# Nanobody variants against methylmalonyl-CoA epimerase

The target was methylmalonyl-CoA epimerase from Planctomycetota.

Target sequence: MKILKIEHLGLACRSVEAAAKFYSEVLGLPIVARETLDDMKLKVVKVRTGESVLELLEPMDGEPVISKFLATRGEGIHHVCLEVEDIREAIRELKAKGYSPLWDEPKVGAGGKWVTFLRPKDTFGVLLELNQER

Starting nanobody, numbered sequentially rather than by an antibody scheme: AVQLQASGGGFVQPGGSLRLSCAASGFTDNIADMGWFRQAPGKEREFVSSIEPGDGDTNYADSVKGRFTISRDNSKNTVYLQMNSLRAEDTATYYCAKFDLYADPSGESYWGQGTQVTVSS

The two are predicted to dock like this:
Amino acid sequence: MKILKIEHLGLACRSVEAAAKFYSEVLGLPIVARETLDDMKLKVVKVRTGESVLELLEPMDGEPVISKFLATRGEGIHHVCLEVEDIREAIRELKAKGYSPLWDEPKVGAGGKWVTFLRPKDTFGVLLELNQER
Amino acid sequence: AVQLQASGGGFVQPGGSLRLSCAASGFTDNIADMGWFRQAPGKEREFVSSIEPGDGDTNYADSVKGRFTISRDNSKNTVYLQMNSLRAEDTATYYCAKFDLYADPSGESYWGQGTQVTVSS
């Protein structure tokens, strides 16, 4: 498989507004998106650094995934996303090497991109996302 | 449709024990976490415990570690939360949930109706 770049890091935050203030005002990084995703119950702020994005994630009431992370790990990096050239090829290659992506076929994820994941138990503790532009 | 039926709540004295059950039906995969969240009046819902698919790794909020034990019976599609050494601050509605590892539009989460746990002297 060909990995192109770190596309984003997902950062679990108790307050995306507080975190965004640090990254934008103290570190001087541009905010490139601010979203409330009602279906996912997430507040999202995206901060760009070069070719990569810091994806700040605050759980709204009833959001289970980031809420679990905050309760068990605190604020920090929730997942790392690598952009791949061909996600279906990457899935096949991982399976041939004895690794199990979450799905046999990629799903449509954030930003309308193809996505899949590897569990932290397979990746030395990292929830690893792979994505590809559709 | 996915349904989660939580039960086992009740009234108990401090130091007492309760066992919650969550029976799941209507789902076709086994790749998501199952677990428990709780909500006290006037507060947001907070994570309590979860059990991962496959090898069954367990997770606990710091406030319940050593007192609560999550387990699963795959033959019954049921998750259990054994709550020991209960404290007044454990008083809440307990919600069973089934949810994915990732925070993404492709992810899905499901909630039960909840069961009340009241710990009072």

Every structure and binding outcome here was computed, and none was measured.

## Design 1: F99->L/S106->K

In a word, the prediction for F99->L/S106->K, both in CDR3, was worse. F99 had rested against target P64, V65 and K68, whereas the smaller leucine reached only P64. Lysine at 106 lost serine's contact with target K107, and the binder shifted. Reduced packing or repulsion between the lysines could have been responsible. The starting design remained the current lead.

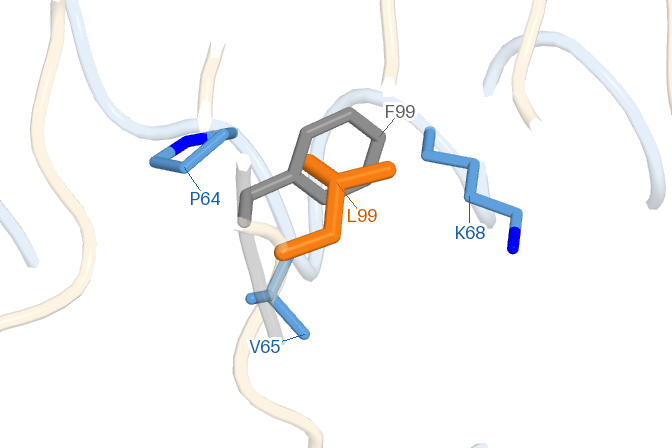
F99->L, with the old side chain in gray, the new one in orange and target P64, V65 and K68 in blue. Dashes in these pictures mark polar contacts in a single prediction; the text goes by what most predictions agree on, which may be fewer bonds.

## Design 2: S106->D

The binder bearing S106->D was predicted to engage the target about as tightly as the current lead. Aspartate gave up the contact with target K107 and only grazed V108. No salt bridge formed despite the nearby lysine, and the mutation was not kept.

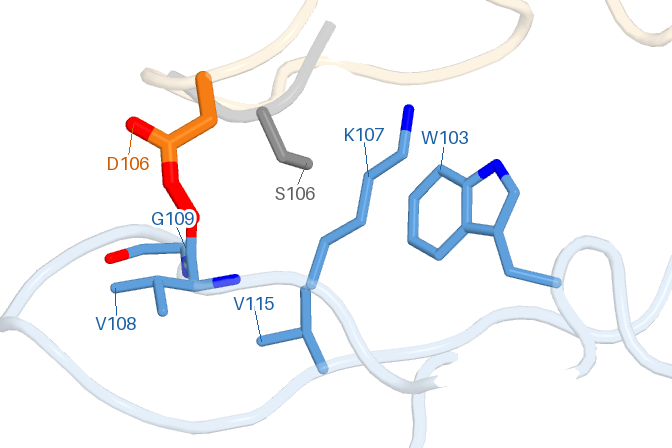
S106->D beside target W103, K107, V108, G109 and V115.

## Design 3: F99->W

With F99->W, the modelled interaction was essentially undisturbed. Tryptophan covered target P64 and V65 but lost K68, while binder I31 gained contact with target L102. A large hydrophobic ring apparently sufficed on this helix even without touching K68. The current lead retained phenylalanine.

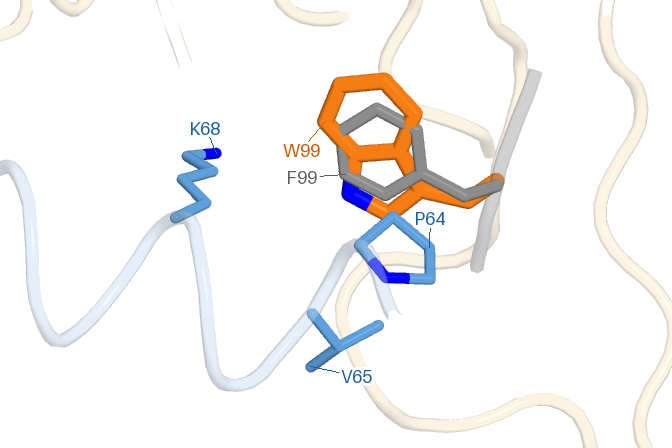
F99->W beside target P64, V65 and K68.

## Design 4: D104->S

Once edited by D104->S in CDR3, the binder was expected to bind more strongly. Aspartate had contacted target G109 and hydrogen-bonded to the A110 backbone, but it also sat near the negative charge of target E129. Serine merely brushed target M40. Relieving the repulsion probably outweighed the lost contacts, and this design became the current lead.

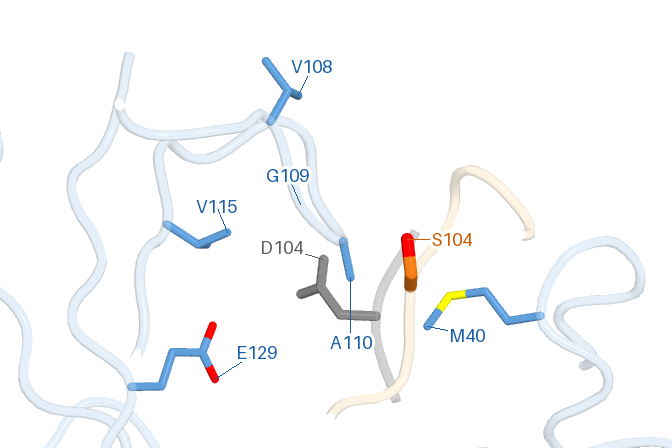
D104->S among target M40, G109, A110 and E129.

## Design 5: S50->Y

Introduced into the current lead, S50->Y in CDR2 produced a large loss in predicted binding. Neither side chain made more than glancing contact with target K68. However, the binder moved, losing the salt bridge from its D33 to K68 and the contact from its E44 to target D61. New CDR3 contacts did not compensate. The ring may have been too bulky here, and it was dropped.

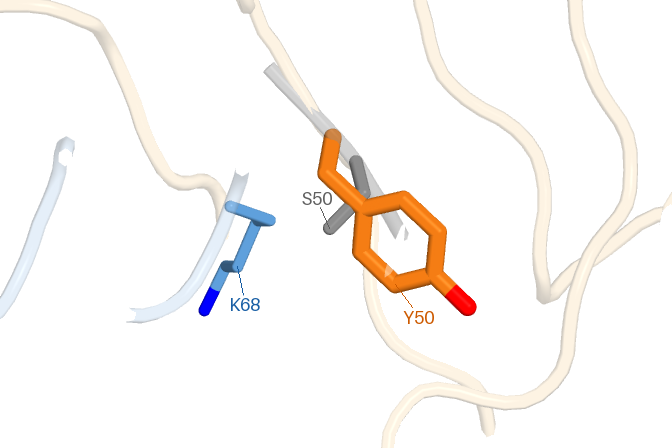
S50->Y beside target K68.

## Design 6: Y102->F/P105->L

The one-word verdict on Y102->F/P105->L in CDR3, as computed, was neutral. Without its hydroxyl, residue 102 kept target L102 and F117 but lost L127. Leucine at 105 exchanged proline's contact with target M40 for H79, F117 and a hydrogen bond between its backbone and that of A110. Binder D57 also gained a salt bridge to target K121. These additions brought no net benefit, and neither mutation was kept.

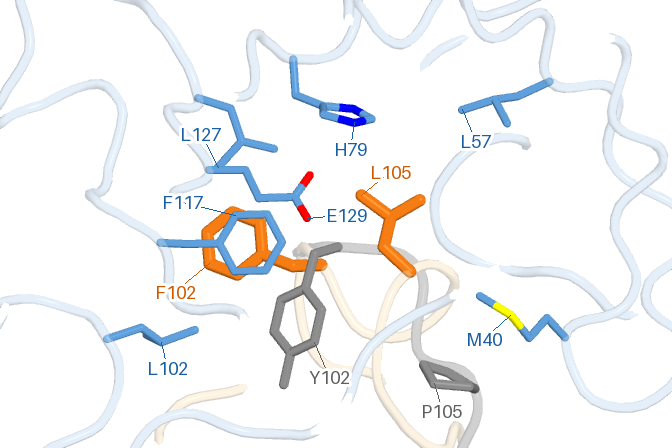
Y102->F/P105->L among target M40, H79, L102, F117 and L127.

## Design 7: F99->H

The binder carrying F99->H was predicted to hold the target far less tightly than the current lead. Histidine retained target P64 but lost K68, while binder Y102 and S109 came away from target L102 and P64, respectively. Since tryptophan had lost K68 harmlessly, histidine's smaller, more polar ring was the likelier cause. F99 stayed.

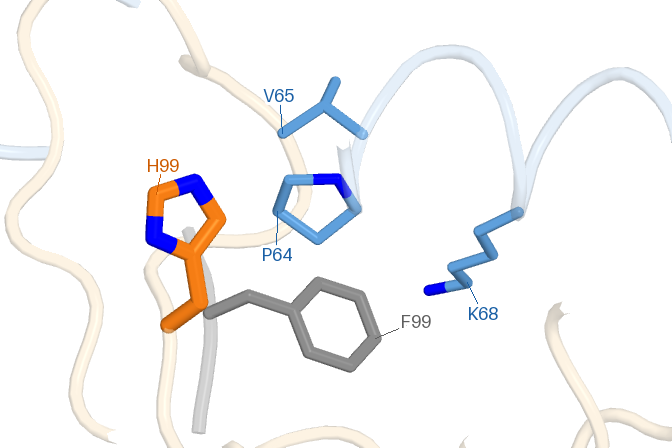
F99->H beside target P64, V65 and K68.

## Design 8: D57->R/F99->M

Owing to D57->R/F99->M, the modelled interaction was severely undermined. Position 57, in CDR2, made no lasting target contact with either side chain, and methionine preserved F99's contacts with target P64 and K68. Elsewhere, binder E52 and N59 lost K68, and Y102 lost target L102. A flexible chain may have supported the interface less well than a ring, but the contacts could not assign blame. Both mutations were discarded.

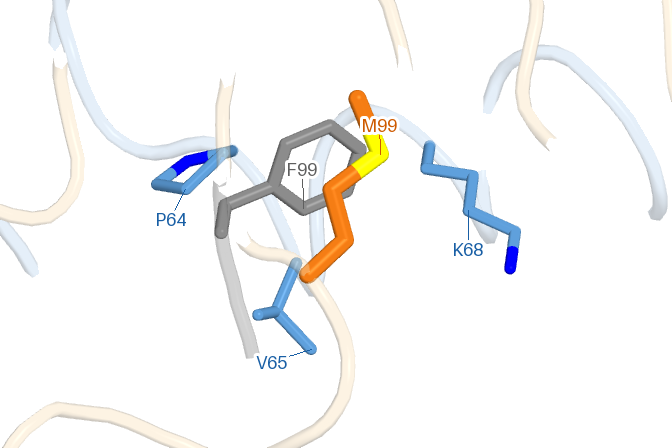
F99->M beside target P64, V65 and K68.

## Design 9: L101->M/P105->T

After the CDR3 mutations L101->M/P105->T, the binder was expected to bind about as strongly. L101 had only skimmed target V65, K68, H78, R119 and L127, while methionine settled against K68. Threonine at 105 left target M40 for packing and a backbone hydrogen bond with A110. As in design 6, that bond came without a net gain, and the current lead stood.

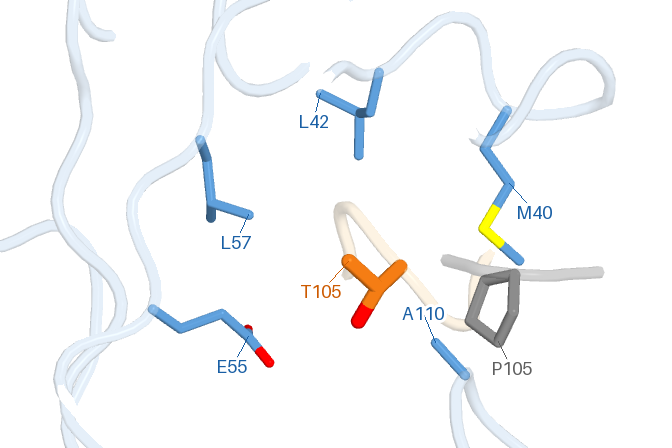
P105->T near target M40 and A110, with the old binder laid onto the new pose.

## Design 10: D57->T/S104->M

Added to the current lead, D57->T/S104->M produced a loss in predicted binding. Residue 57 still had no stable target partner. Methionine at 104 reached target I66 and H78, where serine had only brushed M40, but binder S109 lost target P64. The longer side chain may have displaced CDR3, although its effect was not isolated. The pair was set aside.

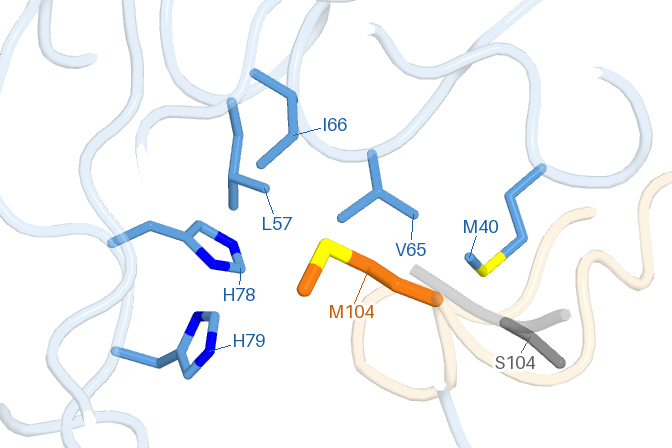
S104->M among target M40, I66, H78 and H79.

## Design 11: P53->L/L101->S

Summed up in a word, the prediction for P53->L/L101->S was better. In CDR2, leucine at 53 lost proline's faint contact with target R119. Serine at 101 replaced leucine's loose contacts with a hydrogen bond to target K68, which lost its salt bridge to binder E52. Binder A103 and S104 gained target W103 and V65, respectively. A small polar residue plausibly suited the lysine, but removing proline could also have helped. Both mutations entered the current lead.

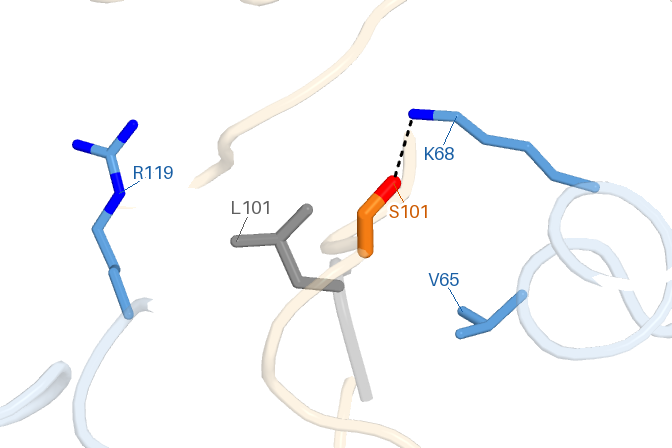
L101->S among target V65, K68 and R119.

## Design 12: S101->Y/A103->Y

The binder bearing S101->Y/A103->Y in CDR3 was modelled as engaging the target about as tightly as the current lead. Residue 101 traded its hydrogen bond to target K68 for contact with R119, and residue 103 moved from target W103 to M40, L42, L57 and H79. The binder repositioned, and its Y102 changed partners. New hydrophobic packing may have offset lost hydrogen bonding. Neither tyrosine was carried forward.

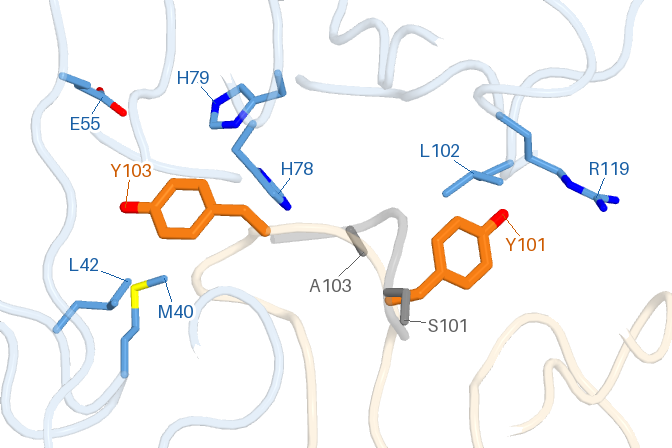
S101->Y/A103->Y among target M40, L42, H79 and R119.

## Design 13: D55->T/A103->M

Through D55->T/A103->M, the predicted interaction was reinforced. Threonine in CDR2 gave up D55's salt bridge to target K121. Methionine at 103 exchanged alanine's contact with target W103 for H79 and F117, strand residues whose rings offer a surface for a long nonpolar chain.

Binder R45 gained a salt bridge to target D61, though it also neared the positive K41, and binder Y102 gained a backbone hydrogen bond to target H78. Binder S50 lost its hydrogen bond to target K68, while S101 now held that lysine through a backbone bond. Methionine's packing was a plausible contributor, but it was not tested alone. This design became the current lead.

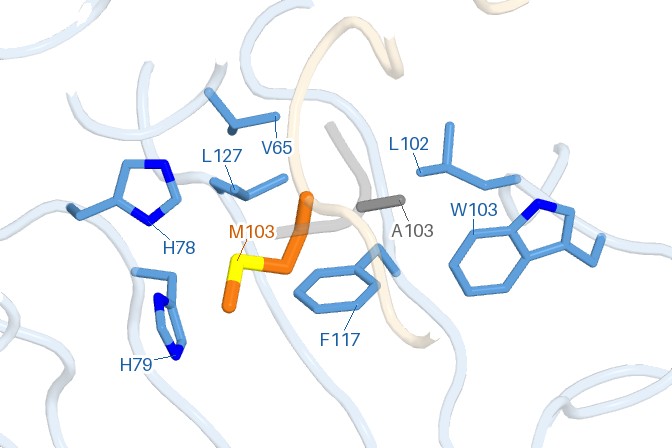
A103->M among target H78, H79, W103 and F117.

## Design 14: F99->R/S101->T

Edited by F99->R/S101->T, the binder was expected to bind far less strongly. F99 had lain against target P64 and K68, with S101 bonded to K68, but the variant could not be placed reliably, so its contacts were unknown. Arginine may have been ill suited to a nonpolar patch beside a lysine. The current lead was unchanged.

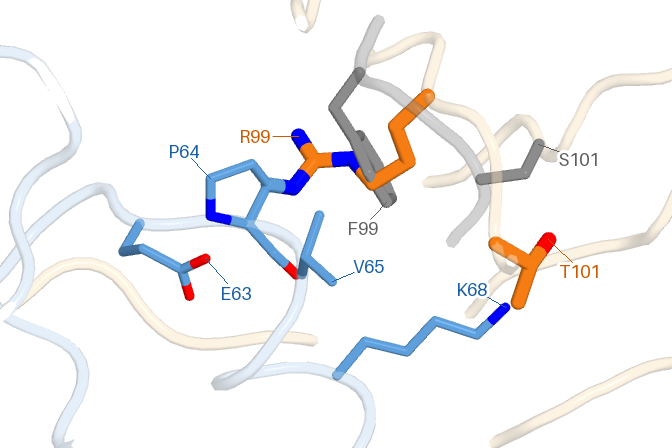
F99->R/S101->T with target E63, P64, V65 and K68.

## Design 15: F99->M/G107->F

Placed in the current lead's CDR3, F99->M/G107->F produced a large drop in computed binding. Methionine kept target P64 but lost K68. Phenylalanine at 107 reached target W103 and K107, whereas glycine had grazed D39 and M40. Binder R45 lost its salt bridge to target D61, and Y102 its bond to target H78. Both M99 designs fared badly, which suggested the missing ring mattered, though glycine's flexibility may have counted too. Neither mutation was kept.

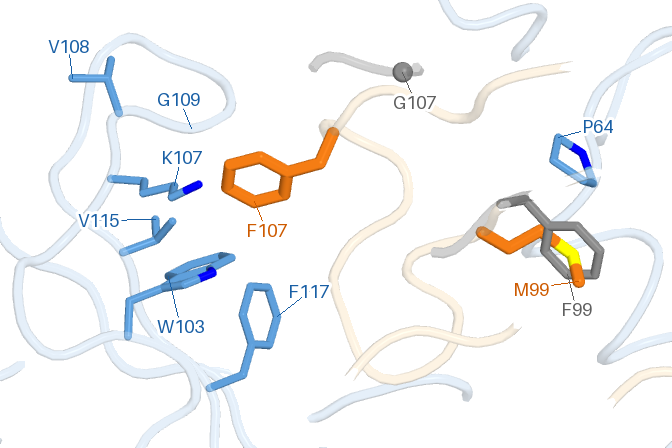
F99->M/G107->F with target P64, W103 and K107.

## Design 16: F99->D/S101->W

The word for F99->D/S101->W was worse, and by a wide predicted margin. No dependable model emerged to show what became of F99's contacts with target P64 and K68, or S101's bond to K68. Burying a charge against proline was probably costly, and tryptophan may have added crowding. The pair was rejected.

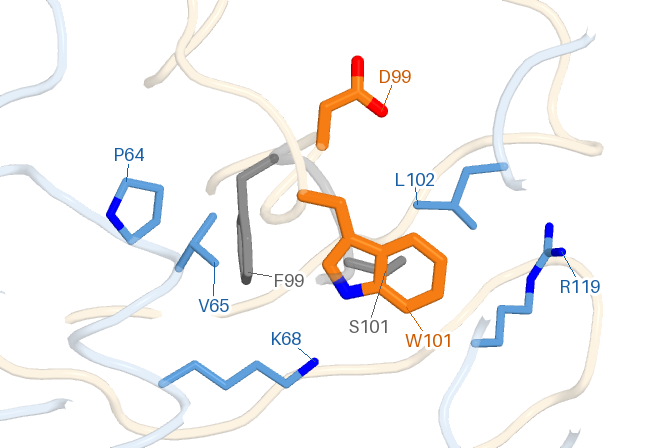
F99->D/S101->W near target P64, K68 and R119, with the variant laid onto the earlier design's pose.

## Design 17: N59->W

With N59->W in CDR2, the binder was predicted to engage the target about as tightly as the current lead. Asparagine and tryptophan both leaned on target K68, and the larger side chain found no new partner. N59 was retained.

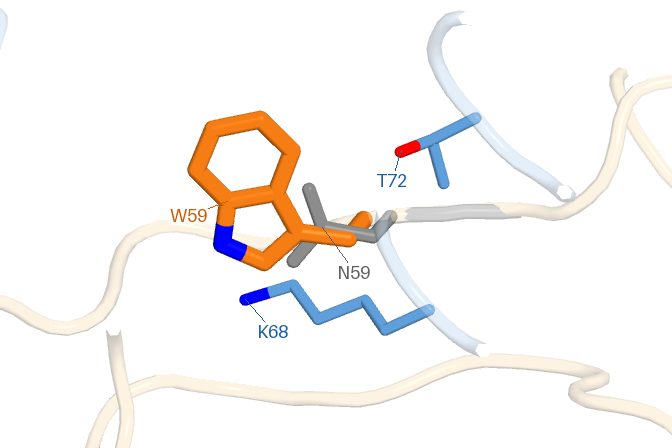
N59->W beside target K68 and T72.

## P53->L/D55->T/L101->S/A103->M/D104->S

Design 13 was the best overall, with a confidently modelled interface and far better predicted binding than the start.

Its sequence: AVQLQASGGGFVQPGGSLRLSCAASGFTDNIADMGWFRQAPGKEREFVSSIELGTGDTNYADSVKGRFTISRDNSKNTVYLQMNSLRAEDTATYYCAKFDSYMSPSGESYWGQGTQVTVSS

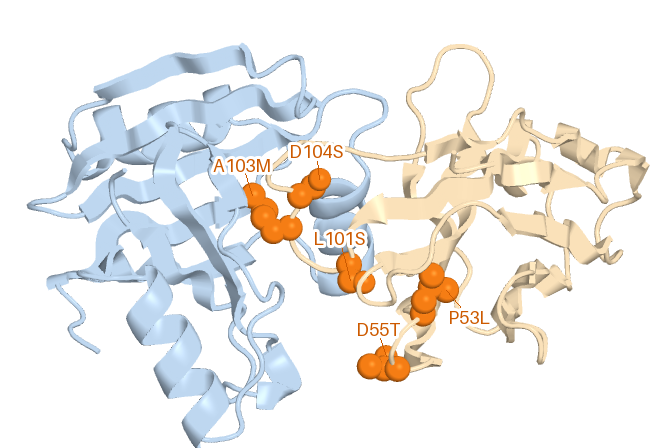
The final complex, with the target pale blue, the binder pale orange and side chains that differ from the start as orange spheres.

## What the predictions favored

The predictions favored a binder covering the target's helical stretch from P64 to T72. Binder F37, F47, F99 and S109 supplied packing, while D33, N59 and S101 surrounded target K68 with a complementary charge and polar groups. Nearby, binder R45 paired with target D61. Position 99 did best with a large hydrophobic aromatic, phenylalanine or tryptophan. Every design with another residue there fared worse, although histidine was the only one of those tested alone.

On the neighboring strands and loops, the best design set binder Y102 against target L102, R119, P120 and L127, M103 against target H79 and F117, and P105 against target W103, K107 and V115. Small, uncharged serine at binder position 104 was the only isolated gain, so the support for S101 and M103 was less direct.

The predictions argued against an acid at binder position 104 near target E129, a bulky ring at binder position 50, and smaller or charged replacements for F99. Extra contacts alone were a poor guide, particularly when they came at the expense of those around target P64 and K68.